Designing a nanobody against a Synechococcus MliC family protein

The target is a MliC family protein from an unclassified Synechococcus: MAASLKGRIPLTEAAPLRVELREQAHYRCRGGGEVRASYYSLNDDSLAFVRLILPGGSRQTLPNIVSGSGARYSDDASMVWWVKGDGAFAQTRGSDGSWETSLEDCRLKRP

The starting nanobody, numbered sequentially rather than by an antibody scheme: EVQLVESGGGVVQPGGSLRLSCAASGSISSIDIVAWYRQAPGKQRELVALIVGRGGAASADSVKGRFTISRVNAKDTVYLQMNSLRPEDTALYYCYMLKPTTDSWPDYWGQGTLVTVSS

Computed backbone of the complex, before any changes:
Amino acid sequence: MAASLKGRIPLTEAAPLRVELREQAHYRCRGGGEVRASYYSLNDDSLAFVRLILPGGSRQTLPNIVSGSGARYSDDASMVWWVKGDGAFAQTRGSDGSWETSLEDCRLKRP
Amino acid sequence: EVQLVESGGGVVQPGGSLRLSCAASGSISSIDIVAWYRQAPGKQRELVALIVGRGGAASADSVKGRFTISRVNAKDTVYLQMNSLRPEDTALYYCYMLKPTTDSWPDYWGQGTLVTVSS
């Protein structure tokens, strides 16, 4: 059976790819440090990432990577931000190449 | 202030390759996101590829496997390696950088470099 010539025909143009803000969250971690997170994705959901404002004011941007549970964001080199439910934690890479917890028991703050 | 200058565009046959370069006027080591966008005639500008932070890279599905973005901070330069070019890749290609500050995320755009893929 000859399939109809379908197309990836541009008769119905897809929207241009855009980075969209999906959610903002504010966390308080053990020890009192606070994290502000802004979660972004492309409008077709093919890419997601988080922008973080960390305790002390430093900023990080980390792509979403596949994980077995929760949402994991990492550049696989310096930092991991891992979110599950209302909780999150951060790891940073130590000088010996191992991951070390740097923010723990971060809990979503509610209005 | 960061000024961005693209180069490397040109006319190429389908199946060919080009490497685009984006030279920054200052250090890019603190730049949070680097990306390439393109705008074809009569279309809106679209994201092609980006690097997030220190090394997370992604590209649009339409160019995945064919285009590779890279950054070389020591040269203050971002590249787009374009392989297996198709006529639909014809566009003006723009370099883009997003730099964080304490209260905003200012961005910078280059002037664009034209890529034409024609048989």

All structures and outcomes here come from computation, and none has been measured in an experiment.

Problem. Step 1 takes the starting nanobody as the reference and swaps G to K at position 55, G to L at 56 and A to I at 58, all in CDR2. The old residues respectively graze target D75, graze P63 and rest on L47. Do larger side chains help?

Solution. The result is a predicted loss, so the swaps are dropped. The binder shifts, with K55 against target A77 and L56 against target P63, D75 and D76. Position 58 leaves target L47, which may offset those additions.

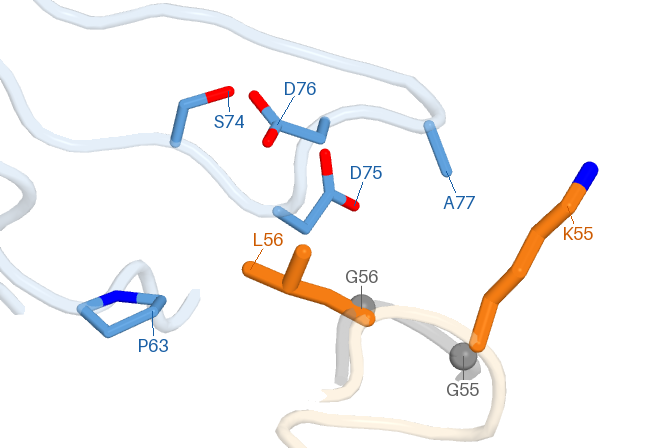
G to K at 55 and G to L at 56, with old side chains gray, new ones orange and target residues, including P63, D75 and A77, blue. These views use one predicted model apiece and draw its polar contacts as dashes; the discussion ignores those that don't recur across predictions.

Problem. Step 2 swaps D to E at position 32 in CDR1, G to Q at 53 and G to D at 56. Binder D32 hydrogen-bonds to target T61, while the glycines skim target T61 and P63. What follows?

Solution. The swaps are predicted to be tolerated, but are not kept. In a shifted pose, E32 retains the bond and adds a salt bridge to target R51, D56 bonds backbone to backbone with target D75, and Q53 finds no steady partner. These extra bonds bring no evident benefit.

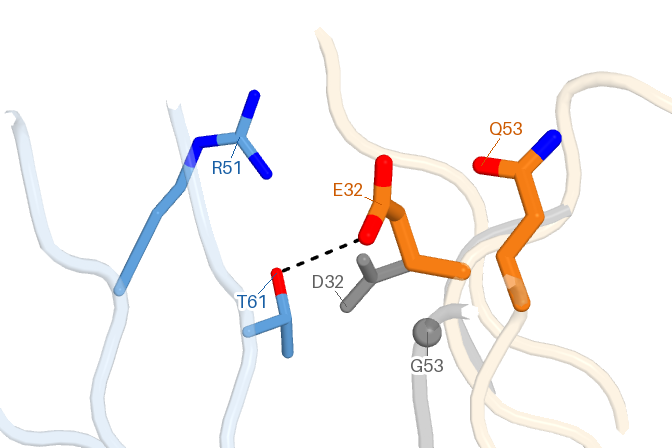
D to E at 32 and G to Q at 53, with target R51 and T61.

Problem. Step 3 swaps V to F at position 52, R to H at 54 and, in CDR3, D to E at 103. Binder V52 nestles among target F49, T61, L62 and P63; the others make only glancing contact. How does the variant fare?

Solution. It is a far poorer predicted binder, with no reliable placement on the target. The ring may be too bulky for valine's niche, though that swap is not isolated.

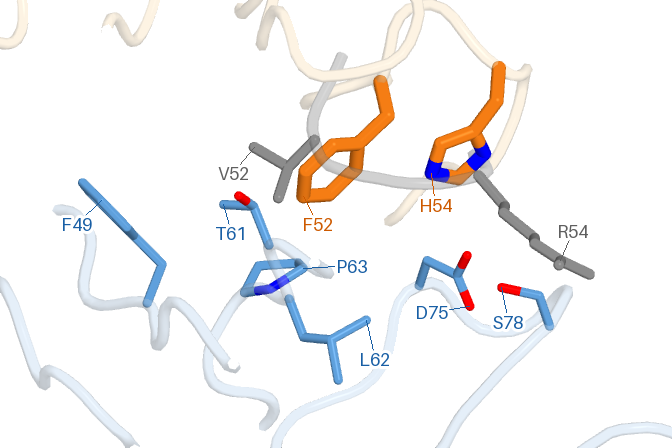
V to F at 52 and R to H at 54, with target F49, P63 and D75.

Problem. Step 4 swaps L to D at position 50 and G to I at 55. In CDR2, L50 lies against target L47 and G55 brushes target D75. What is the effect?

Solution. The pair is predicted to be very damaging, and the pose becomes uncertain. A charge beside the target's leucine would plausibly shed water without gaining a partner.

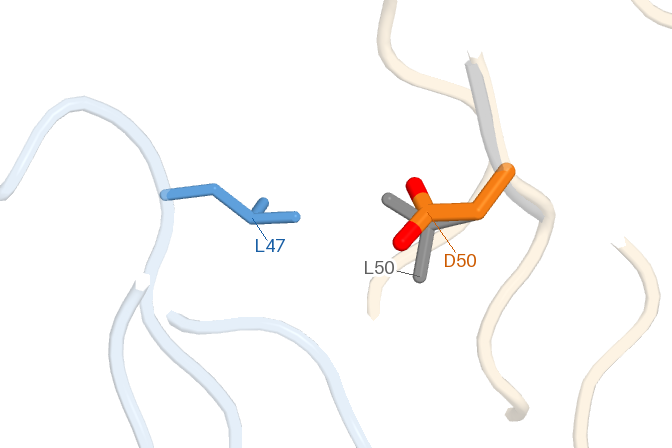
L to D at 50, with target L47.

Problem. Step 5 swaps L to K at position 50, G to Y at 56 and L to H at 98 in CDR3. The originals respectively lean on target L47, graze P63 and graze R51. Gain or loss?

Solution. This is a large predicted loss, without a dependable pose. Position 50 may dislike charge of either sign, although the other swaps could contribute.

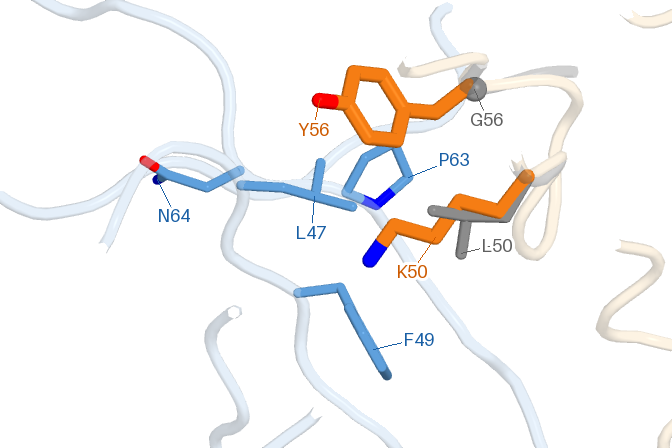
L to K at 50 and G to Y at 56, with target L47, F49 and P63.

Problem. Step 6 swaps D to N at position 103 and W to Y at 105. Binder D103 skims target R59, and W105 lies against target R51 and R59. Are the replacements equivalent?

Solution. The variant probably underperforms in silico. The binder moves, Y105 meets target V19 and Y40 instead, and N103 has no lasting contact. Tryptophan's broader ring may suit the arginines better.

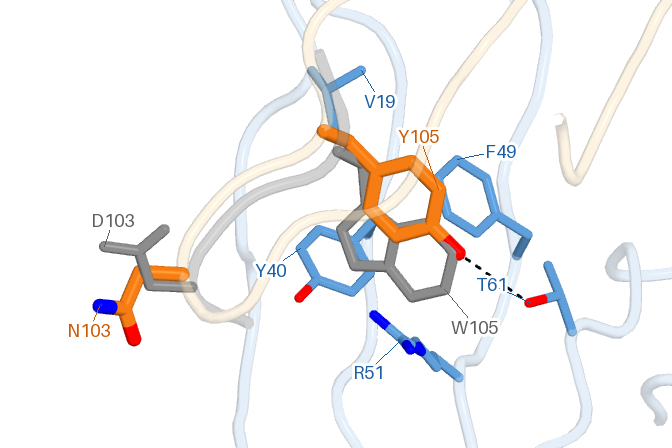
D to N at 103 and W to Y at 105, with target V19, Y40 and R51.

Problem. Step 7 swaps L to G at position 50, L to R at 98 and T to I at 101. The leucines contact target L47 and, faintly, R51; binder T101 makes a backbone hydrogen bond to target R59. What happens?

Solution. The combination is computed to be strongly unfavorable, and cannot be placed with confidence. Glycine removes a nonpolar side chain, and the new arginine may repel target R51.

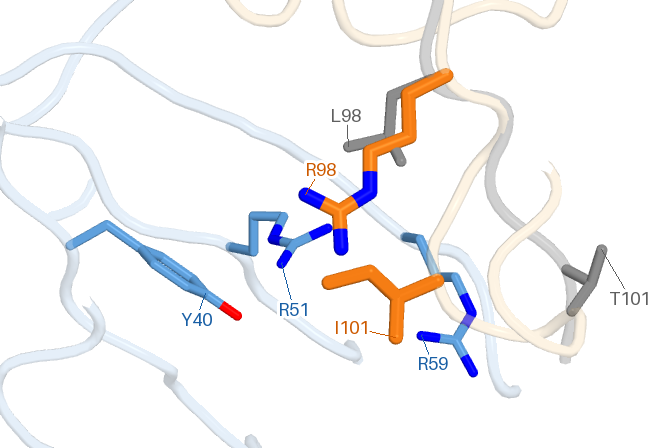
L to R at 98 and T to I at 101, with target Y40, R51 and R59.

Problem. Step 8 swaps I to V at position 33 and L to K at 98. In CDR1, I33 presses on target F49, while binder L98 just reaches target R51. How does this compare with the reference?

Solution. It is a poorer predicted binder, with an unresolved pose. Thinner packing against F49 or a positive charge near R51 could be responsible.

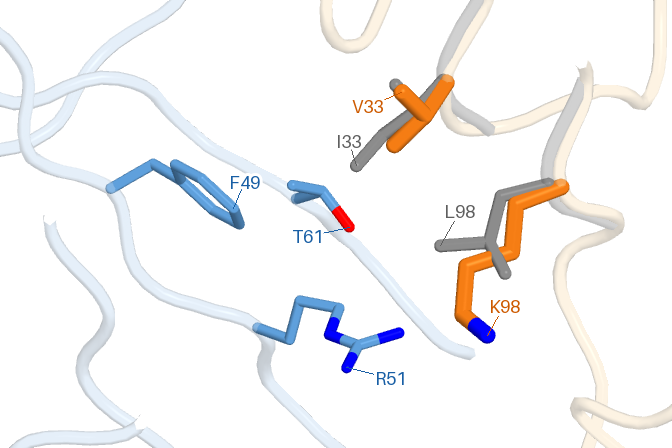
I to V at 33 and L to K at 98, with target F49, R51 and T61.

Problem. Step 9 swaps L to W at position 50, R to D at 54 and L to V at 98. Binder L50 sits on target L47; the others brush target D75, S78 and R51. What is the outcome?

Solution. A predicted loss follows, and no clear pose emerges. Position 50 may need leucine's shape as well as its nonpolar character, but the swaps cannot be separated.

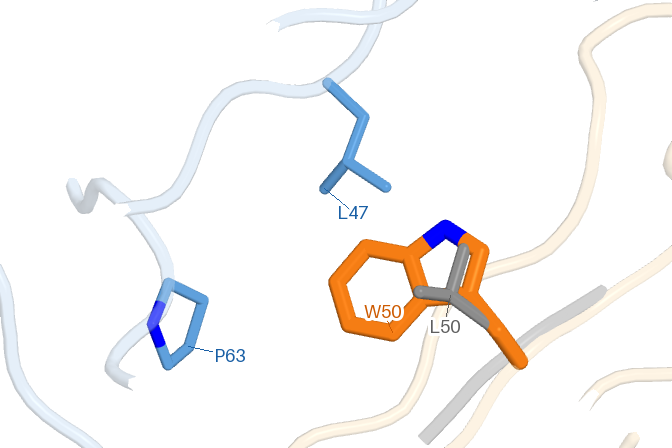
L to W at 50, with target L47 and P63.

Problem. Step 10 swaps G to I at position 56 and W to P at 105. The glycine grazes target P63, and the tryptophan covers target R51 and R59. How does the design respond?

Solution. It underperforms in silico, its placement uncertain. Proline removes the aromatic surface and restricts the backbone, either of which might unsettle CDR3.

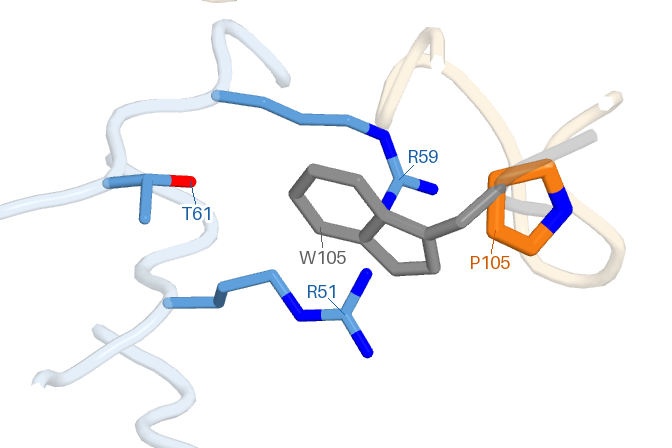
W to P at 105, with target R51, R59 and T61.

Problem. Step 11 swaps T to Q at position 102 and S to A at 104. In CDR3, T102 forms a backbone hydrogen bond to target R59, which S104 touches lightly. What changes?

Solution. The predicted gain is large, and this variant becomes the reference. Binder Q102 keeps that bond, rests on target S58 and hydrogen-bonds to the backbone of target G56; A104 still only skims R59. As the pose shifts, binder K64 forms a salt bridge with target D44, W105 reaches target Q60, and D32 bonds to target T61's backbone. Glutamine's longer polar reach is a plausible cause, though alanine may contribute.

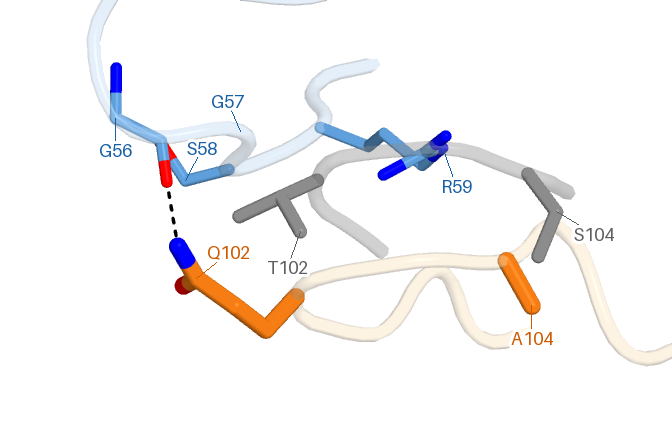
T to Q at 102 and S to A at 104, with target G56 through R59.

Problem. Step 12 swaps V to M at position 34 and A to T at 57. Binder V34 has no steady target contact, and A57 grazes target L47. Do they matter?

Solution. The pair is computed to be unfavorable. Binder M34 stays out of contact, and T57 brushes target S46 and L47. Despite new packing elsewhere, binder D32 lets go of target T61, a possible indirect cost.

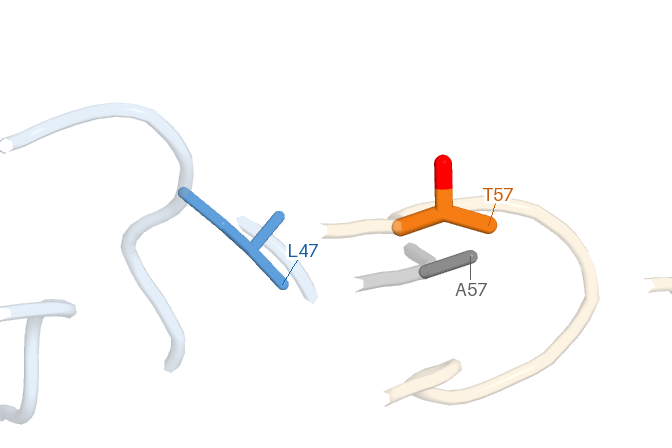
A to T at 57, with target L47.

Problem. Step 13 swaps V to M at position 52 and R to E at 54. The valine now fits against target L47, F49 and P63, and the arginine skims target D75. What results?

Solution. These swaps are predicted to be damaging. The binder shifts, M52 meets target T61, L62 and P63, and E54 lacks a partner. Leaving target L47 and F49, along with binder D32 losing target T61, may explain it.

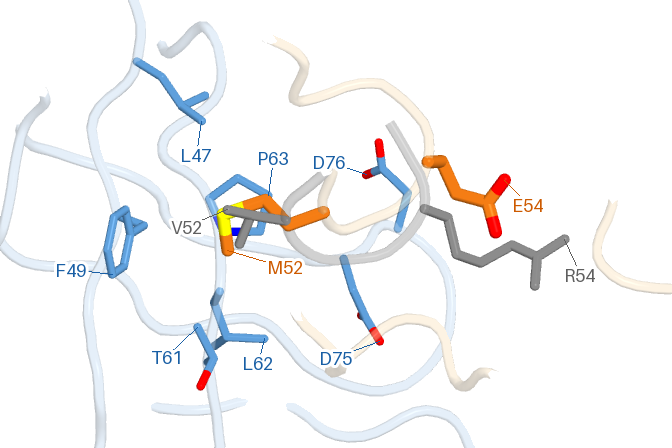
V to M at 52 and R to E at 54, with target F49, T61, P63 and D75.

Problem. Step 14 swaps G to S at position 56 and D to E at 103. Binder G56 brushes target L47 and P63; D103 now makes a backbone hydrogen bond to target R59. Where does this leave the design?

Solution. The predicted effect is neutral, so the reference stands. Binder S56 settles on target P63, while L50 leaves target L47. E103 preserves the bond, as might be expected of a backbone interaction.

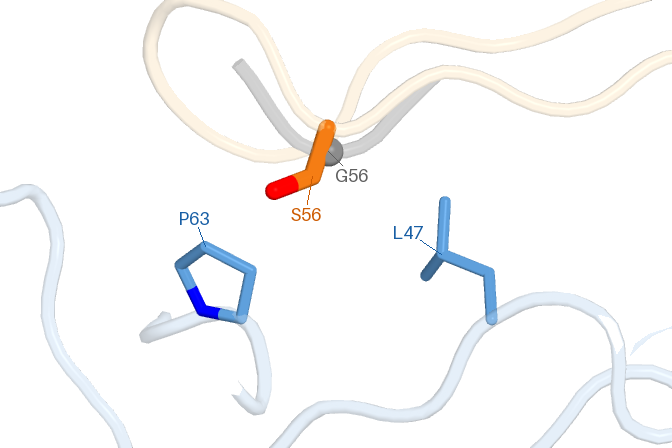
G to S at 56, with target L47 and P63.

Problem. Step 15 swaps L to E at position 98 and A to P at 104. The leucine lightly touches target R51 and T61, the alanine target R59. What is the balance?

Solution. It comes to a predicted loss. Binder E98 gains a salt bridge with target R51, but P104 has no stable contact, Q102 loses target G56 and S58, and D32 loses its bond to target T61's backbone. Those losses may outweigh the charge pair.

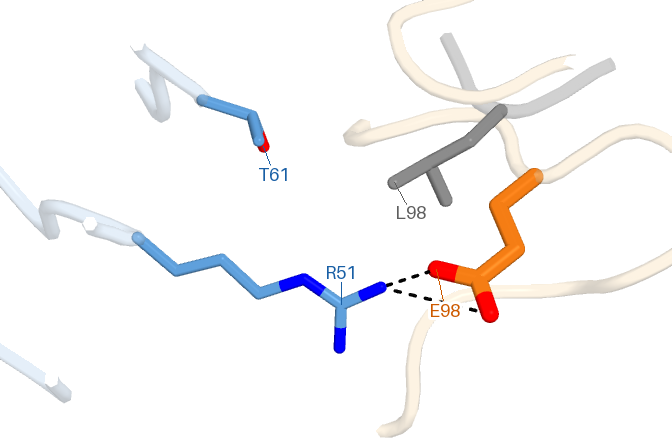
L to E at 98, with target R51 and T61.

Problem. Step 16 swaps L to F at position 50, G to A at 56 and T to Y at 101. Binder L50 contacts target L42 and L47; the others graze target L47, P63 and R59. How does added bulk fare?

Solution. The variant underperforms in silico and adopts a different pose. Binder F50 meets target L47 and P63, A56 engages target D75 and D76, and Y101 finds no partner. The larger residues may not fit the earlier arrangement.

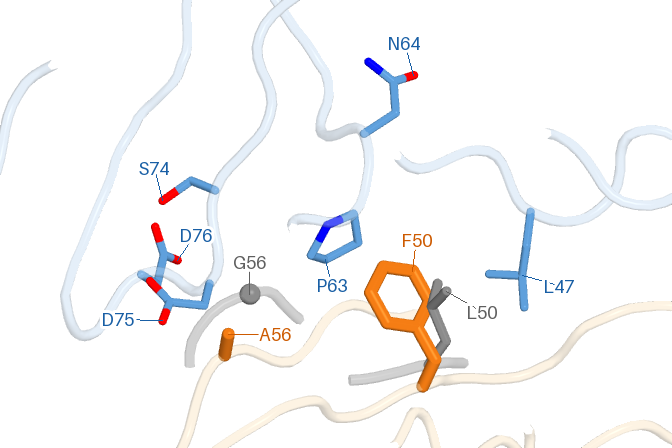
L to F at 50 and G to A at 56, with target L47, P63 and D75.

Problem. Step 17 swaps D to S at position 32, G to S at 56 and P to L at 106. Binder D32 hydrogen-bonds to target T61, including its backbone, G56 skims target L47 and P63, and P106 in CDR3 has no steady contact. What is the verdict?

Solution. The set is predicted to be advantageous and becomes the reference. Binder S32 still bonds to target T61, though not its backbone, S56 rests on target P63, and L106 remains out of contact. Neutral serine may be cheaper to bury than aspartate, or leucine may reshape the loop; the contacts do not settle it.

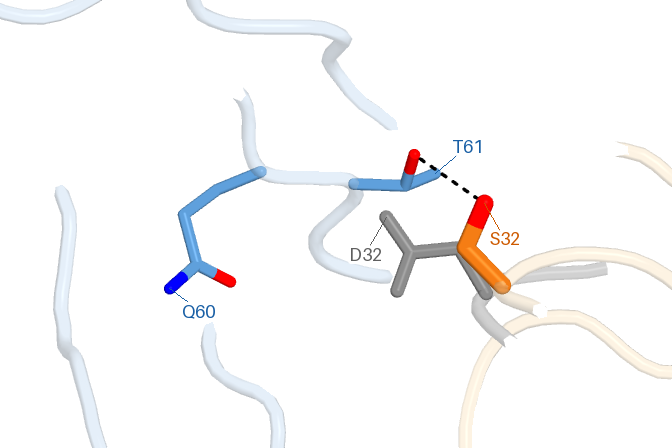
D to S at 32, with target Q60 and T61.

Problem. Step 18 swaps S to N at position 56 and D to L at 103. The serine lies on target P63, and the aspartate makes a backbone bond to target R59. What do these swaps do?

Solution. They are computed to be unfavorable. Both new residues keep those contacts, which therefore leave the result unexplained.

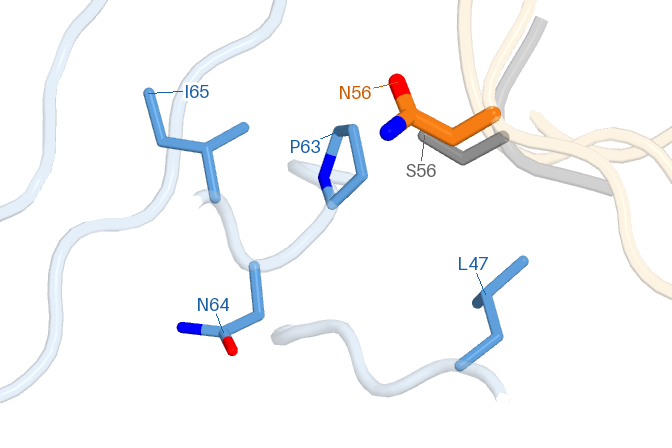
S to N at 56, with target L47, P63, N64 and I65.

The best design comes from step 17 and is a far better predicted binder than the start, carrying S32, S56, Q102, A104 and L106: EVQLVESGGGVVQPGGSLRLSCAASGSISSISIVAWYRQAPGKQRELVALIVGRGSAASADSVKGRFTISRVNAKDTVYLQMNSLRPEDTALYYCYMLKPTQDAWLDYWGQGTLVTVSS

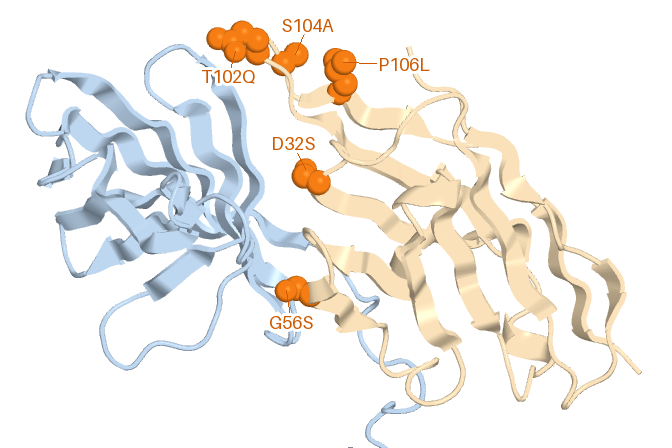
The final complex, with the target pale blue, the binder pale orange and side chains that differ from the start as orange spheres.

The predictions favor a CDR3 that follows the target's strand around R59, with backbone bonds from binder positions 102 and 103, glutamine at 102 reaching target G56, and tryptophan at 105 spread over target R51, L52, R59 and Q60. They also favor aliphatic residues, binder I33, L50 and V52, against the nonpolar patch of target L42, L47, F49 and P63. A hydrogen-bonding side chain at binder 32 suits target T61, a small one at 56 suits target P63, and framework K64 pairs with target D44.

Because the swaps come in groups, the cautions are inferences: avoid charge, glycine or aromatic rings at binder position 50, extra bulk at 52, and replacing L98 or W105. A new salt bridge need not bring a predicted gain, particularly when existing hydrogen bonds are lost.